The binder covered an acidic surface of a bacterial DUF2442 domain-containing protein, where loops and helices placed several aspartates among aromatic and aliphatic side chains.

Target sequence: MSSHAVTKENLAASVVPPIQTGGVCWDVMAVEALDGYRLRVRFADGLEGEVEMAEFVHAPNAGVFAALADPEIFAQAHVELGAVTWPGELDLAPDAMHDEIEKNGVWKL

Starting antibody Fv: VH: EVTLKESGPALVKPTQTLTLTCTFSGFSLSTGSYRVGWIRQPPGKALEWLANISNQDRKVYNPSLKNRLTISKDTSKNQVVLTMTNMDPVDTATYYCARRGEEDNWVWGQGTMVTVSS VL: DIQMTQSPSSLSASVGDRVTITCLASEDVTNFLAWYQQKPGKAPKLLIYAADNLESGVPSRFSGSGSGTDYTLTISSLQPEDFATYYCQQGFQFTMTFGGGTKVEIK

Backbone model:
């Protein structure tokens, strides 16, 4: 029974997000791909939350995001220019992500 | 208060390159999180998104037009610039810039009318 | 290509009526749907973002709802100043797509 512990270079090893006063700052500073097509994200203003993508990437209407159903591609989530990005020019809008996580604590796609 | 003003030629001939400039007041492009977009509207028709640029210089384009569009920032002039090549009469429209920032949700400029004709 | 289909394309209603405008996306836009109001000769003005968040300064008679591919803008009691064209717009990625618009006219 092999476990492949993909090393969680977890949020504890990431840059601690600065606490921002006086405004929203939606630049994504850190992202971690979790099991089950989930992301953990941290924004420059200190907001943190999760993005749940399992239902979305497997839906017949996922569009260009259907490629993320491959867990090896999903695991390549990274920050590029303040946004969560995957190979192939796939991204999630950081302002939209911040809005949902600020409101609900989680973004369920 | 953040305001945006579009500027550029009112008349462009077919095949020429259009250059539009969005100038910001009440906000500096050198600071903070923001998204700036360009949107056009042919007379009597729906809004059509063209391109976005972020504070981190992330750029995306409408796929049907991306080979004709370039978006950029000039932070020293507090401007965002859009270029569109090979203009055609069907490109006649009002062109808007719009911004979402840390303090404000989407704010639009007044728009600038561009007519493409011989 | 994400397409946003608004319905109806136009409507007529009386002051005080409840008005409902729908937006149907060809792909799941995961609640990243905004509603804008545009009056003749003016730039669009944001009303609702992220499906159901009312923009600051927008009257509470405006509300948004929906999920997945189906979204609704509701005006609970139409006022004379609500004569305008309304657009939905998806912002799920860093890109945007607008619906075809719904023109609201007062009888």
């Amino acid at each position: 029974m092999s476990s492949h512990a993909v090393t969680k270079e977890n949020l504890a090893a990431s840059v601690v997000p600065p606490i921002q006063t006086g405004g929203v700052c939606w630049d994504v500073m850190a992202v971690e791909a979790l099991d089950g097509y989930r992301l953990r994200v941290r924004f420059a203003d200190g907001l943190e939350g999760e993005v749940e993508m399992a239902e979305f990437v497997h839906a017949p209407n996922a569009g260009v995001f259907a490629a993320l159903a491959d867990p090896e591609i999903f695991a390549q989530a990274h920050v590029e220019l303040g946004a969560v990005t995957w190979p192939g020019e796939l991204d999630l809008a950081p302002d939209a992500m911040h809005d949902e996580i600020e409101k609900n604590g989680v973004w369920k796609l | 208060e953040v305001t945006l003003k579009e500027s550029g030629p009112a008349l462009v001939k077919p095949t020429q390159t259009l250059t539009l400039t969005c100038t910001f007041s009440g906000f500096s492009l050198s600071t903070g999180s923001y998204r700036v977009g360009w949107i056009r509207q042919p007379p009597g028709k729906a809004l059509e998104w063209l391109a976005n640029i972020s504070n981190q210089d992330r750029k995306v384009y409408n796929p049907s037009l991306k080979n004709r569009l370039t978006i950029s920032k000039d932070t020293s002039k507090n401007q965002v610039v859009l270029t569109m090549t090979n203009m055609d009469p069907v490109d006649t429209a009002t062109y808007y810039c719009a911004r979402r920032g840390e303090e404000d949700n989407w704010v639009w400029g007044q728009g600038t009318m561009v007519t493409v004709s011989s | 290509d994400i397409q946003m289909t608004q319905s109806p394309s136009s409507l007529s209603a009386s002051v005080g009526d409840r008005v409902t405008i729908t937006c149907l996306a060809s792909e799941d836009v995961t609640n990243f749907l905004a509603w804008y109001q545009q009056k003749p000769g003016k730039a669009p003005k944001l009303l609702i973002y992220a499906a159901d968040n009312l923009e600051s300064g927008v009257p509470s008679r405006f509300s948004g709802s929906g999920s997945g591919t189906d979204y609704t803008l509701t005006i609970s009691s139409l006022q004379p100043e609500d004569f305008a064209t309304y657009y939905c717009q998806q912002g799920f990625q860093f890109t945007m797509t607008f619906g075809g618009g719904t023109k609201v006219e007062i009888k």

All structures and binding effects described here came from computational prediction, not from experiments at the bench. Binder residues are labeled heavy or light and numbered sequentially along each chain; residues with neither label belong to the target. Each variant was built on and compared with the template, the best design up to that point.

The first variant was heavy S54N/light F92L. The serine had grazed L81, while the phenylalanine lay against F56, F65, W107, L109 and target L92. Predicted affinity rose, and the pair entered the template. Heavy N54 hydrogen-bonded to the L81 backbone, and light L92 kept F56, W107, target L92 and a backbone bond to A93. Either replacement could have supplied the gain.

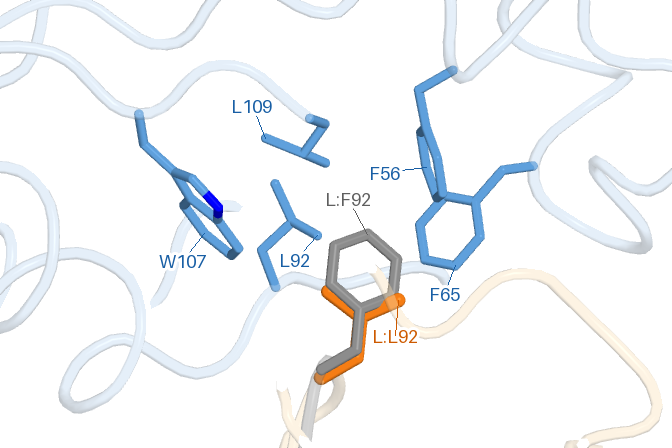
Light F92L, with the old side chain gray, the new one orange, and target F56, F65, L92, W107 and L109 blue. The close-ups each come from a single predicted structure, whose polar contacts are dashed; the discussion ignores those that don't recur across predictions.

Light F32M replaced a ring resting on A96, E100 and W107. It was computed to be favorable and was kept. Methionine touched the same three residues, so the contacts did not explain the improvement, although a flexible chain may have fitted them more easily.

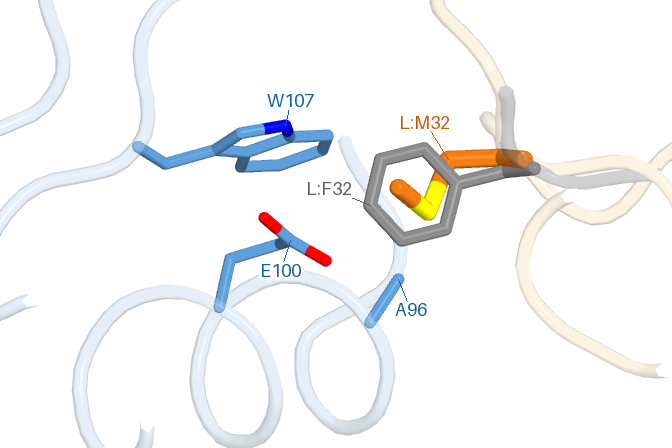
Light F32M beside target A96, E100 and W107.

Heavy R58N/light M96K changed an arginine that formed salt bridges with E80 and D91 and touched L81 and A83, plus a methionine without lasting target contact. The variant underperformed badly in silico. The binder shifted, with heavy N58 hydrogen-bonding to D27 and light K96 pairing with D95, while heavy S33 lost W26 and D27. This variant alone could not assign the blame.

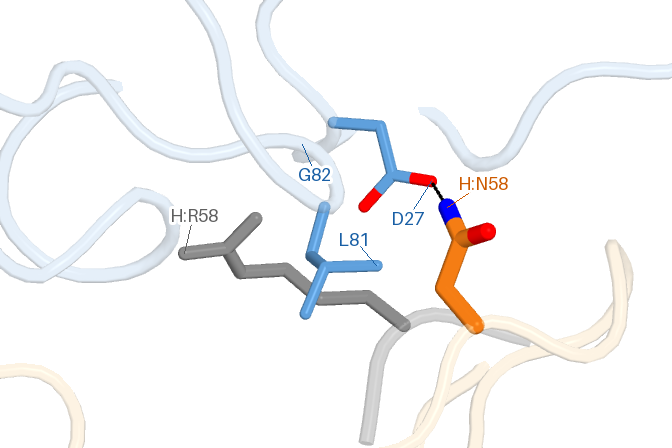
Heavy R58N near target D27, L81 and G82, with the old binder overlaid on the new pose.

Light M96K was then made alone, again replacing the methionine that had no consistent target partner. Predicted affinity fell steeply, and no reliable binding geometry emerged. This position commonly lies between the two variable domains, where a charge may have been hard to accommodate despite the acidic target.

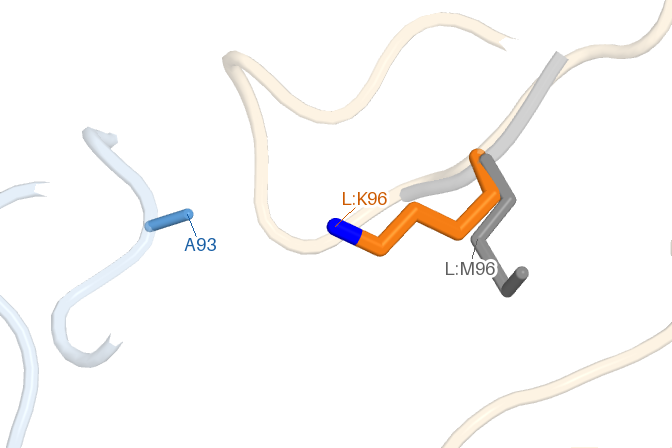
Light M96K with target A93.

Heavy Q56T shortened a glutamine that hydrogen-bonded to D27 and leaned on L81. The replacement was computed to be unfavorable. Threonine bonded to the L81 backbone instead, while heavy N54 lost its own bond there and heavy R58 lost its bridge to E80. Branching close to the backbone may have disturbed the loop.

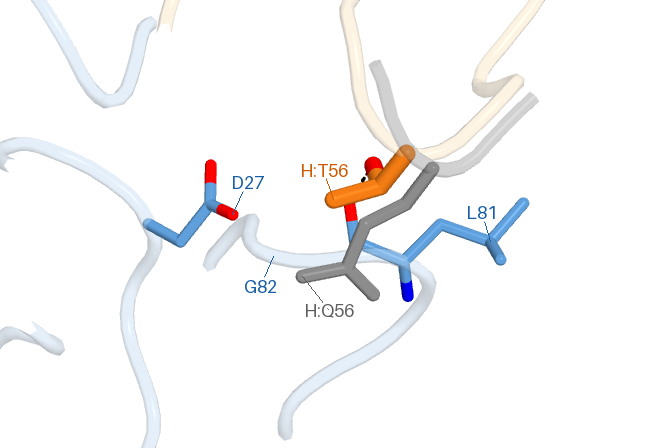
Heavy Q56T beside target D27, L81 and G82.

In heavy R35Y/heavy D104S/light T30A, the arginine had paired with D95, the aspartate had lacked a regular partner, and the threonine had touched L109. Predicted affinity was essentially unchanged, so the template stood. Heavy Y35 hydrogen-bonded to D95 and met W26 and P94, light A30 touched F56 and L109, and heavy S104 stayed unengaged. The new contacts may have offset the lost salt bridge.

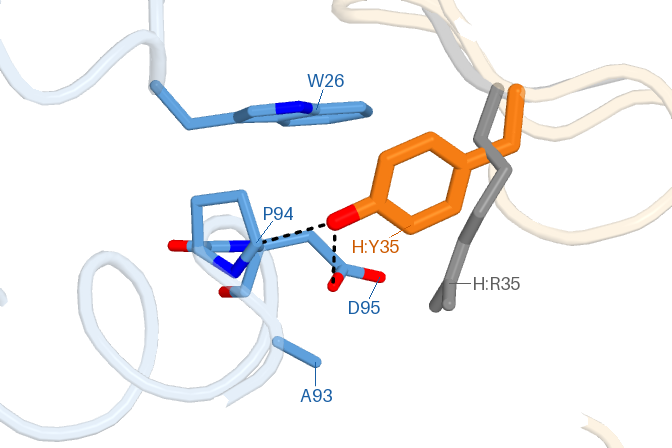
Heavy R35Y among target W26, A93, P94 and D95.

Heavy R100H/light L92N altered the arginine that bridged D95 and D99 beside W26, and the leucine lying on F56, F65, W107 and target L92. The pair was computed to be strongly unfavorable. The binder could not be placed with confidence. Mostly neutral histidine probably served the acids poorly, and polar asparagine probably mismatched the hydrophobic patch, but neither was tested alone.

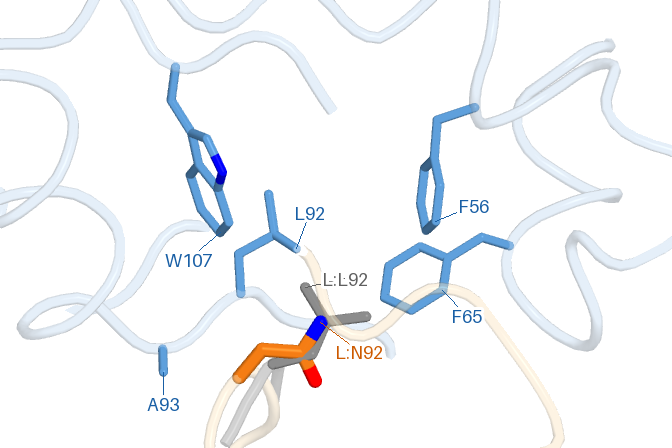
Light L92N, overlaid on the earlier pose, with target F56, F65, L92 and W107.

Light Q93M exchanged a glutamine that rested against F65. It outperformed the template in silico and was carried forward. Methionine retained F65 and reached L90, suggesting that a nonpolar chain better suited these hydrophobic neighbors. Elsewhere, light N53 gained a hydrogen bond to K103.

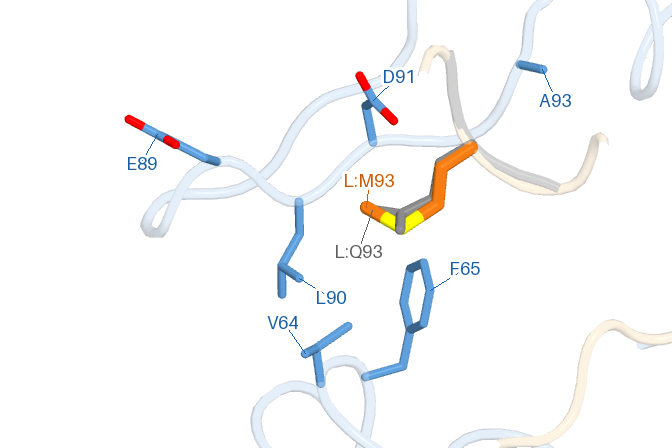
Light Q93M near target V64, F65 and L90.

Heavy Q56N/heavy R100K/light M93G changed residues that contacted, respectively, D27 and L81, D95 and D99, and F65 and L90. A large fall in predicted affinity followed. Heavy N56 still bonded to D27 and heavy K100 kept both salt bridges, but light G93 gave up F65 and L90. That lost packing was a plausible cause, though heavy N54 and heavy R58 also shed contacts.

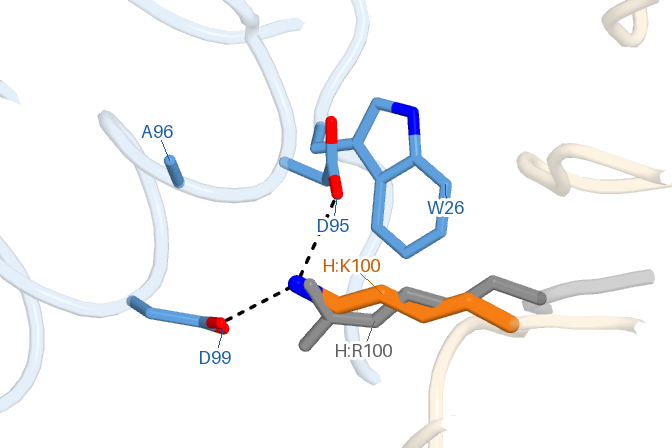
Heavy R100K with target W26, D95, A96 and D99.

Heavy R58H/heavy G101V replaced the arginine spanning E80, L81, A83 and D91, and a glycine that skimmed W26. In silico, it underperformed by a wide margin. Histidine kept L81 and hydrogen-bonded to D91, while valine hardly reached W26. Two salt bridges lost with little in return, or strain from replacing a loop glycine, could have been responsible.

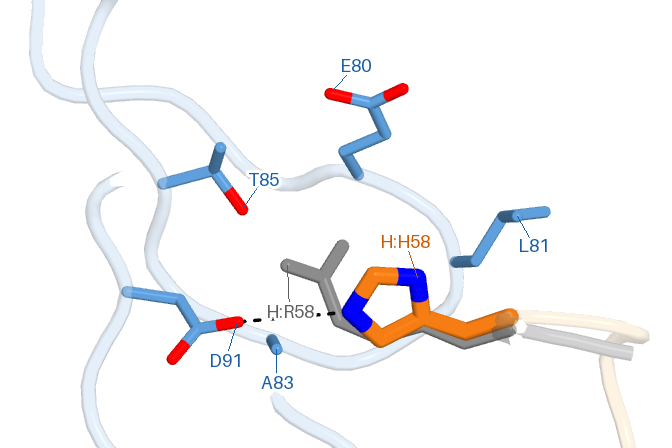
Heavy R58H beside target E80, L81, A83 and D91.

Heavy R58N/light G91Y changed that same arginine, along with a glycine in faint contact with A93 and A96. Predicted affinity rose, making this the template. Heavy N58 touched L81 and hydrogen-bonded to D27, which heavy N54 now also engaged, and light Y91 settled on A96. Heavy S33 moved from C25 and W26 to the G23 backbone. The rearranged contacts apparently outweighed the missing salt bridges, though neither replacement could be credited separately.

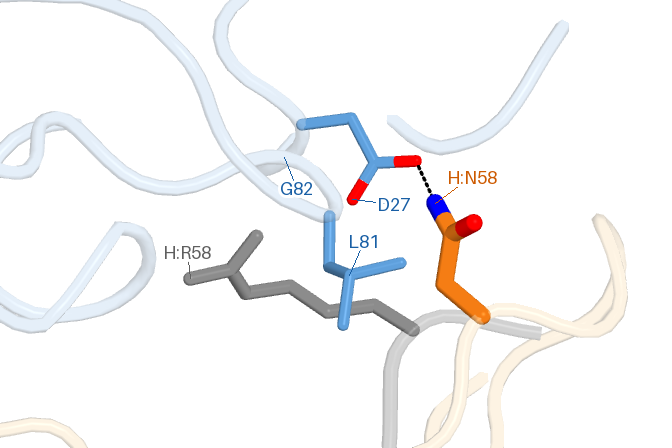
Heavy R58N with target D27, L81 and G82, the old binder superposed on the new pose.

Next came heavy K59F/light M32L/light M93N. The lysine had brushed L81, light M32 had covered A96, E100 and W107, and light M93 had met V64 and F65. The combination was computed to be highly unfavorable. Heavy F59 added nothing, light L32 kept only W107, and light N93 turned to D91. Reduced packing probably hurt, as may the approach of heavy E102 to the like-charged D45.

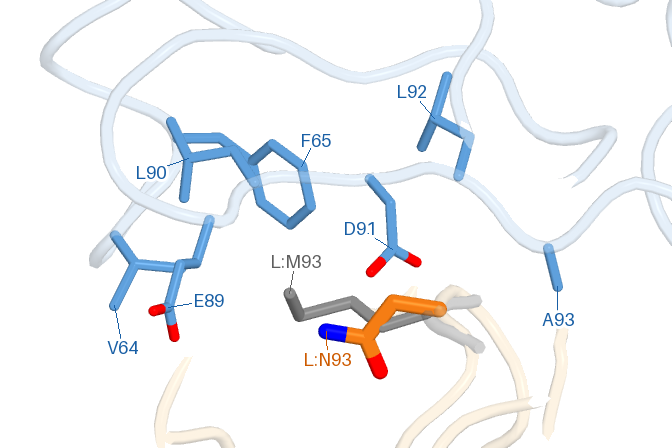
Light M93N near target V64, F65, L90 and D91.

In heavy R35I/heavy Q56N/light F94T, the arginine had touched W26 and paired with D95, and the glutamine had rested on V24. The phenylalanine had contacted A83 and P94, with its backbone bonded to D91. This variant outperformed the template in silico and succeeded it. Heavy I35 lay against W26 and D95, heavy N56 hydrogen-bonded to D27, and light T94 added a side-chain bond to D91. Short polar groups seemed well matched to these aspartates, but the gain belonged to the trio.

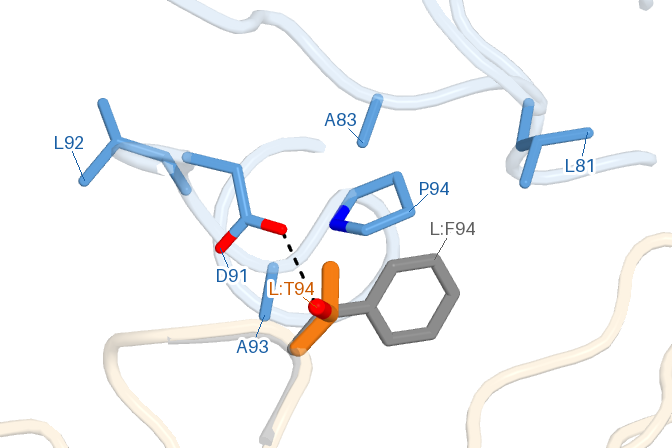
Light F94T among target A83, D91 and P94.

Light E27Y replaced a glutamate that touched G63 and hydrogen-bonded to the V64 backbone. It was computed to be neutral and was not retained. Tyrosine spread across A62, G63, V64 and F65, perhaps trading the hydrogen bond for packing of similar value.

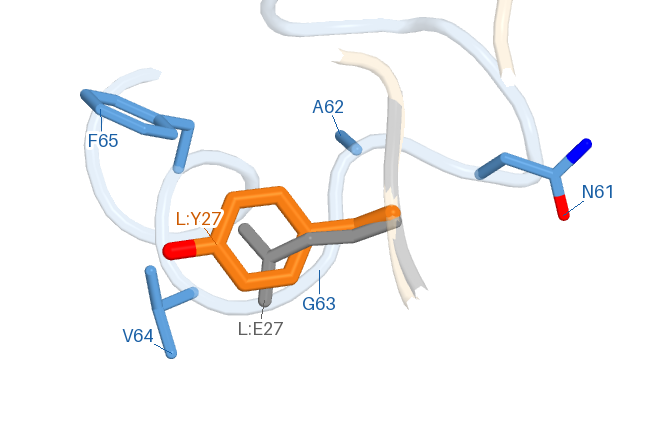
Light E27Y along target A62, G63, V64 and F65.

Heavy N55S/heavy N56F removed two asparagines, the first without a stable partner and the second bonded to D27. With predicted affinity about level, the template stayed. Serine just reached V24, and phenylalanine lay on Q20 and G23, which may have compensated for leaving D27.

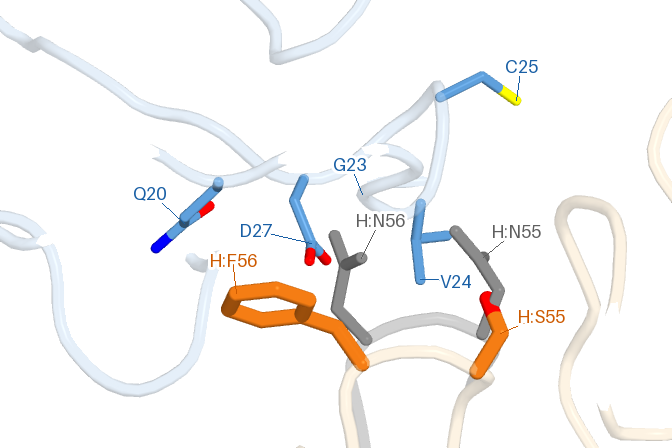
Heavy N55S/heavy N56F near target Q20, G23, V24 and D27.

Light Y91I exchanged the ring that sat on A96. The variant roughly matched the template in silico and was set aside. Isoleucine only grazed A93 and A96, and light M32 also lost A96. Light T30 gained a bond to the L109 backbone and light L92 reached F65, possibly balancing those losses.

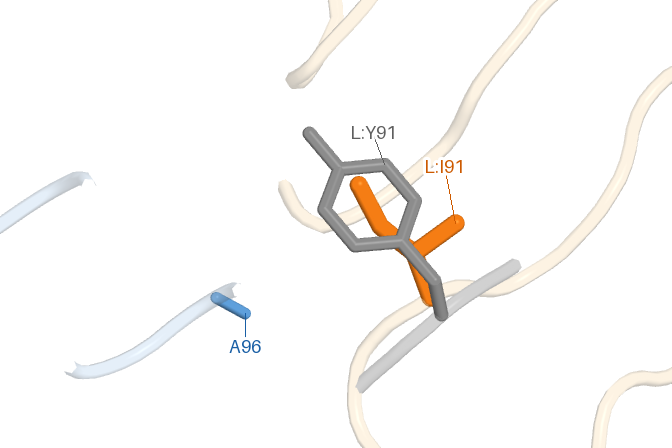
Light Y91I beside target A96.

Heavy S33A removed a hydroxyl from a residue that bonded to the V24 and C25 backbones and touched W26. Predicted affinity held steady, and serine was retained. Alanine made only glancing contacts with this loop, so the interface offered no clear reason why the lost bonds cost so little.

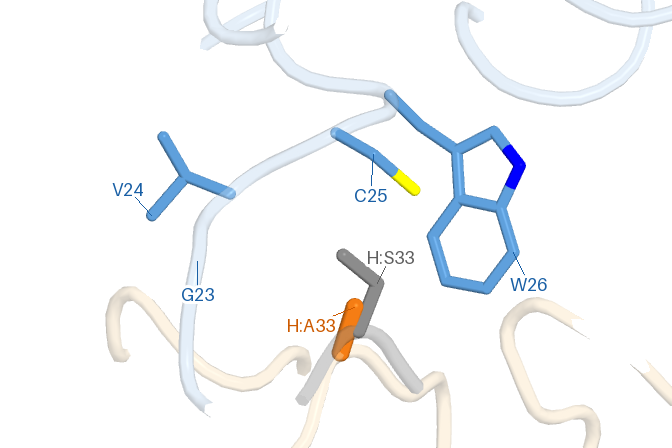
Heavy S33A with target G23, V24, C25 and W26.

Heavy E102Y replaced a glutamate at the fringe of G23 and W26. The computed effect was negligible, leaving the template in place. Tyrosine hydrogen-bonded to D45, a bond that perhaps offered little advantage over contact with water.

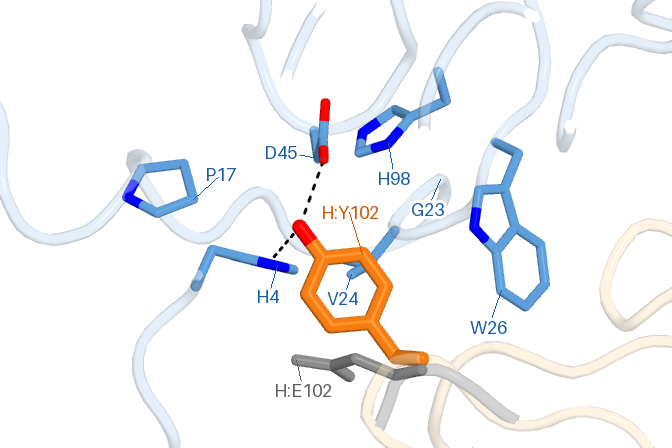
Heavy E102Y near target G23, W26 and D45.

The best design overall was the template completed by heavy R35I/heavy Q56N/light F94T, which also carried heavy S54N/heavy R58N and light F32M/light G91Y/light F92L/light Q93M. It far outperformed the starting Fv in silico, and its interface was predicted with confidence.

Final sequence: VH: EVTLKESGPALVKPTQTLTLTCTFSGFSLSTGSYIVGWIRQPPGKALEWLANINNNDNKVYNPSLKNRLTISKDTSKNQVVLTMTNMDPVDTATYYCARRGEEDNWVWGQGTMVTVSS VL: DIQMTQSPSSLSASVGDRVTITCLASEDVTNMLAWYQQKPGKAPKLLIYAADNLESGVPSRFSGSGSGTDYTLTISSLQPEDFATYYCQQYLMTTMTFGGGTKVEIK

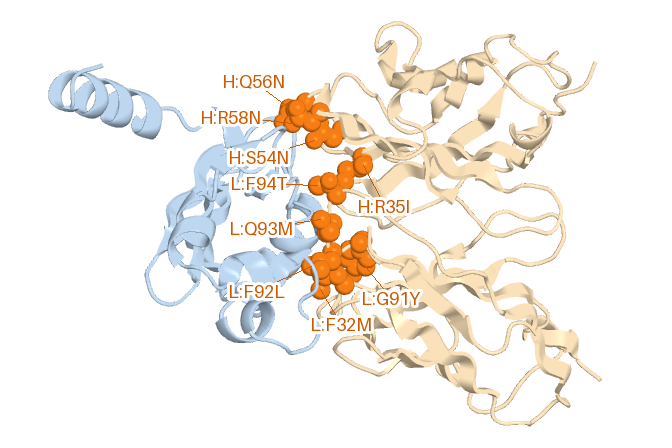
The final complex, with the target pale blue, the binder pale orange and side chains differing from the start as orange spheres.

Taken together, the predictions favored short polar side chains around two target aspartates: asparagines at heavy 54, 56 and 58 for D27, and threonine at light 94 for D91. Heavy R100 supplied the positive charge for D95 and D99, with heavy I35 packed against W26. The hydrophobic surface was best served by nonpolar chains: leucine at light 92 against F56 and W107, methionine at light 32 against A96 and W107, and methionine at light 93 against F65 and L90. Only the two methionines were shown to raise predicted affinity individually, while heavy 33, 55, 56 and 102 and light 27 and 91 tolerated the alternatives tried in the final template. The predictions argued directly against lysine at light 96 and threonine at heavy 56. On the weaker evidence of combined replacements, they also favored keeping heavy R100 and heavy G101, and avoiding histidine at heavy 58 and small or polar residues at light 92 and 93.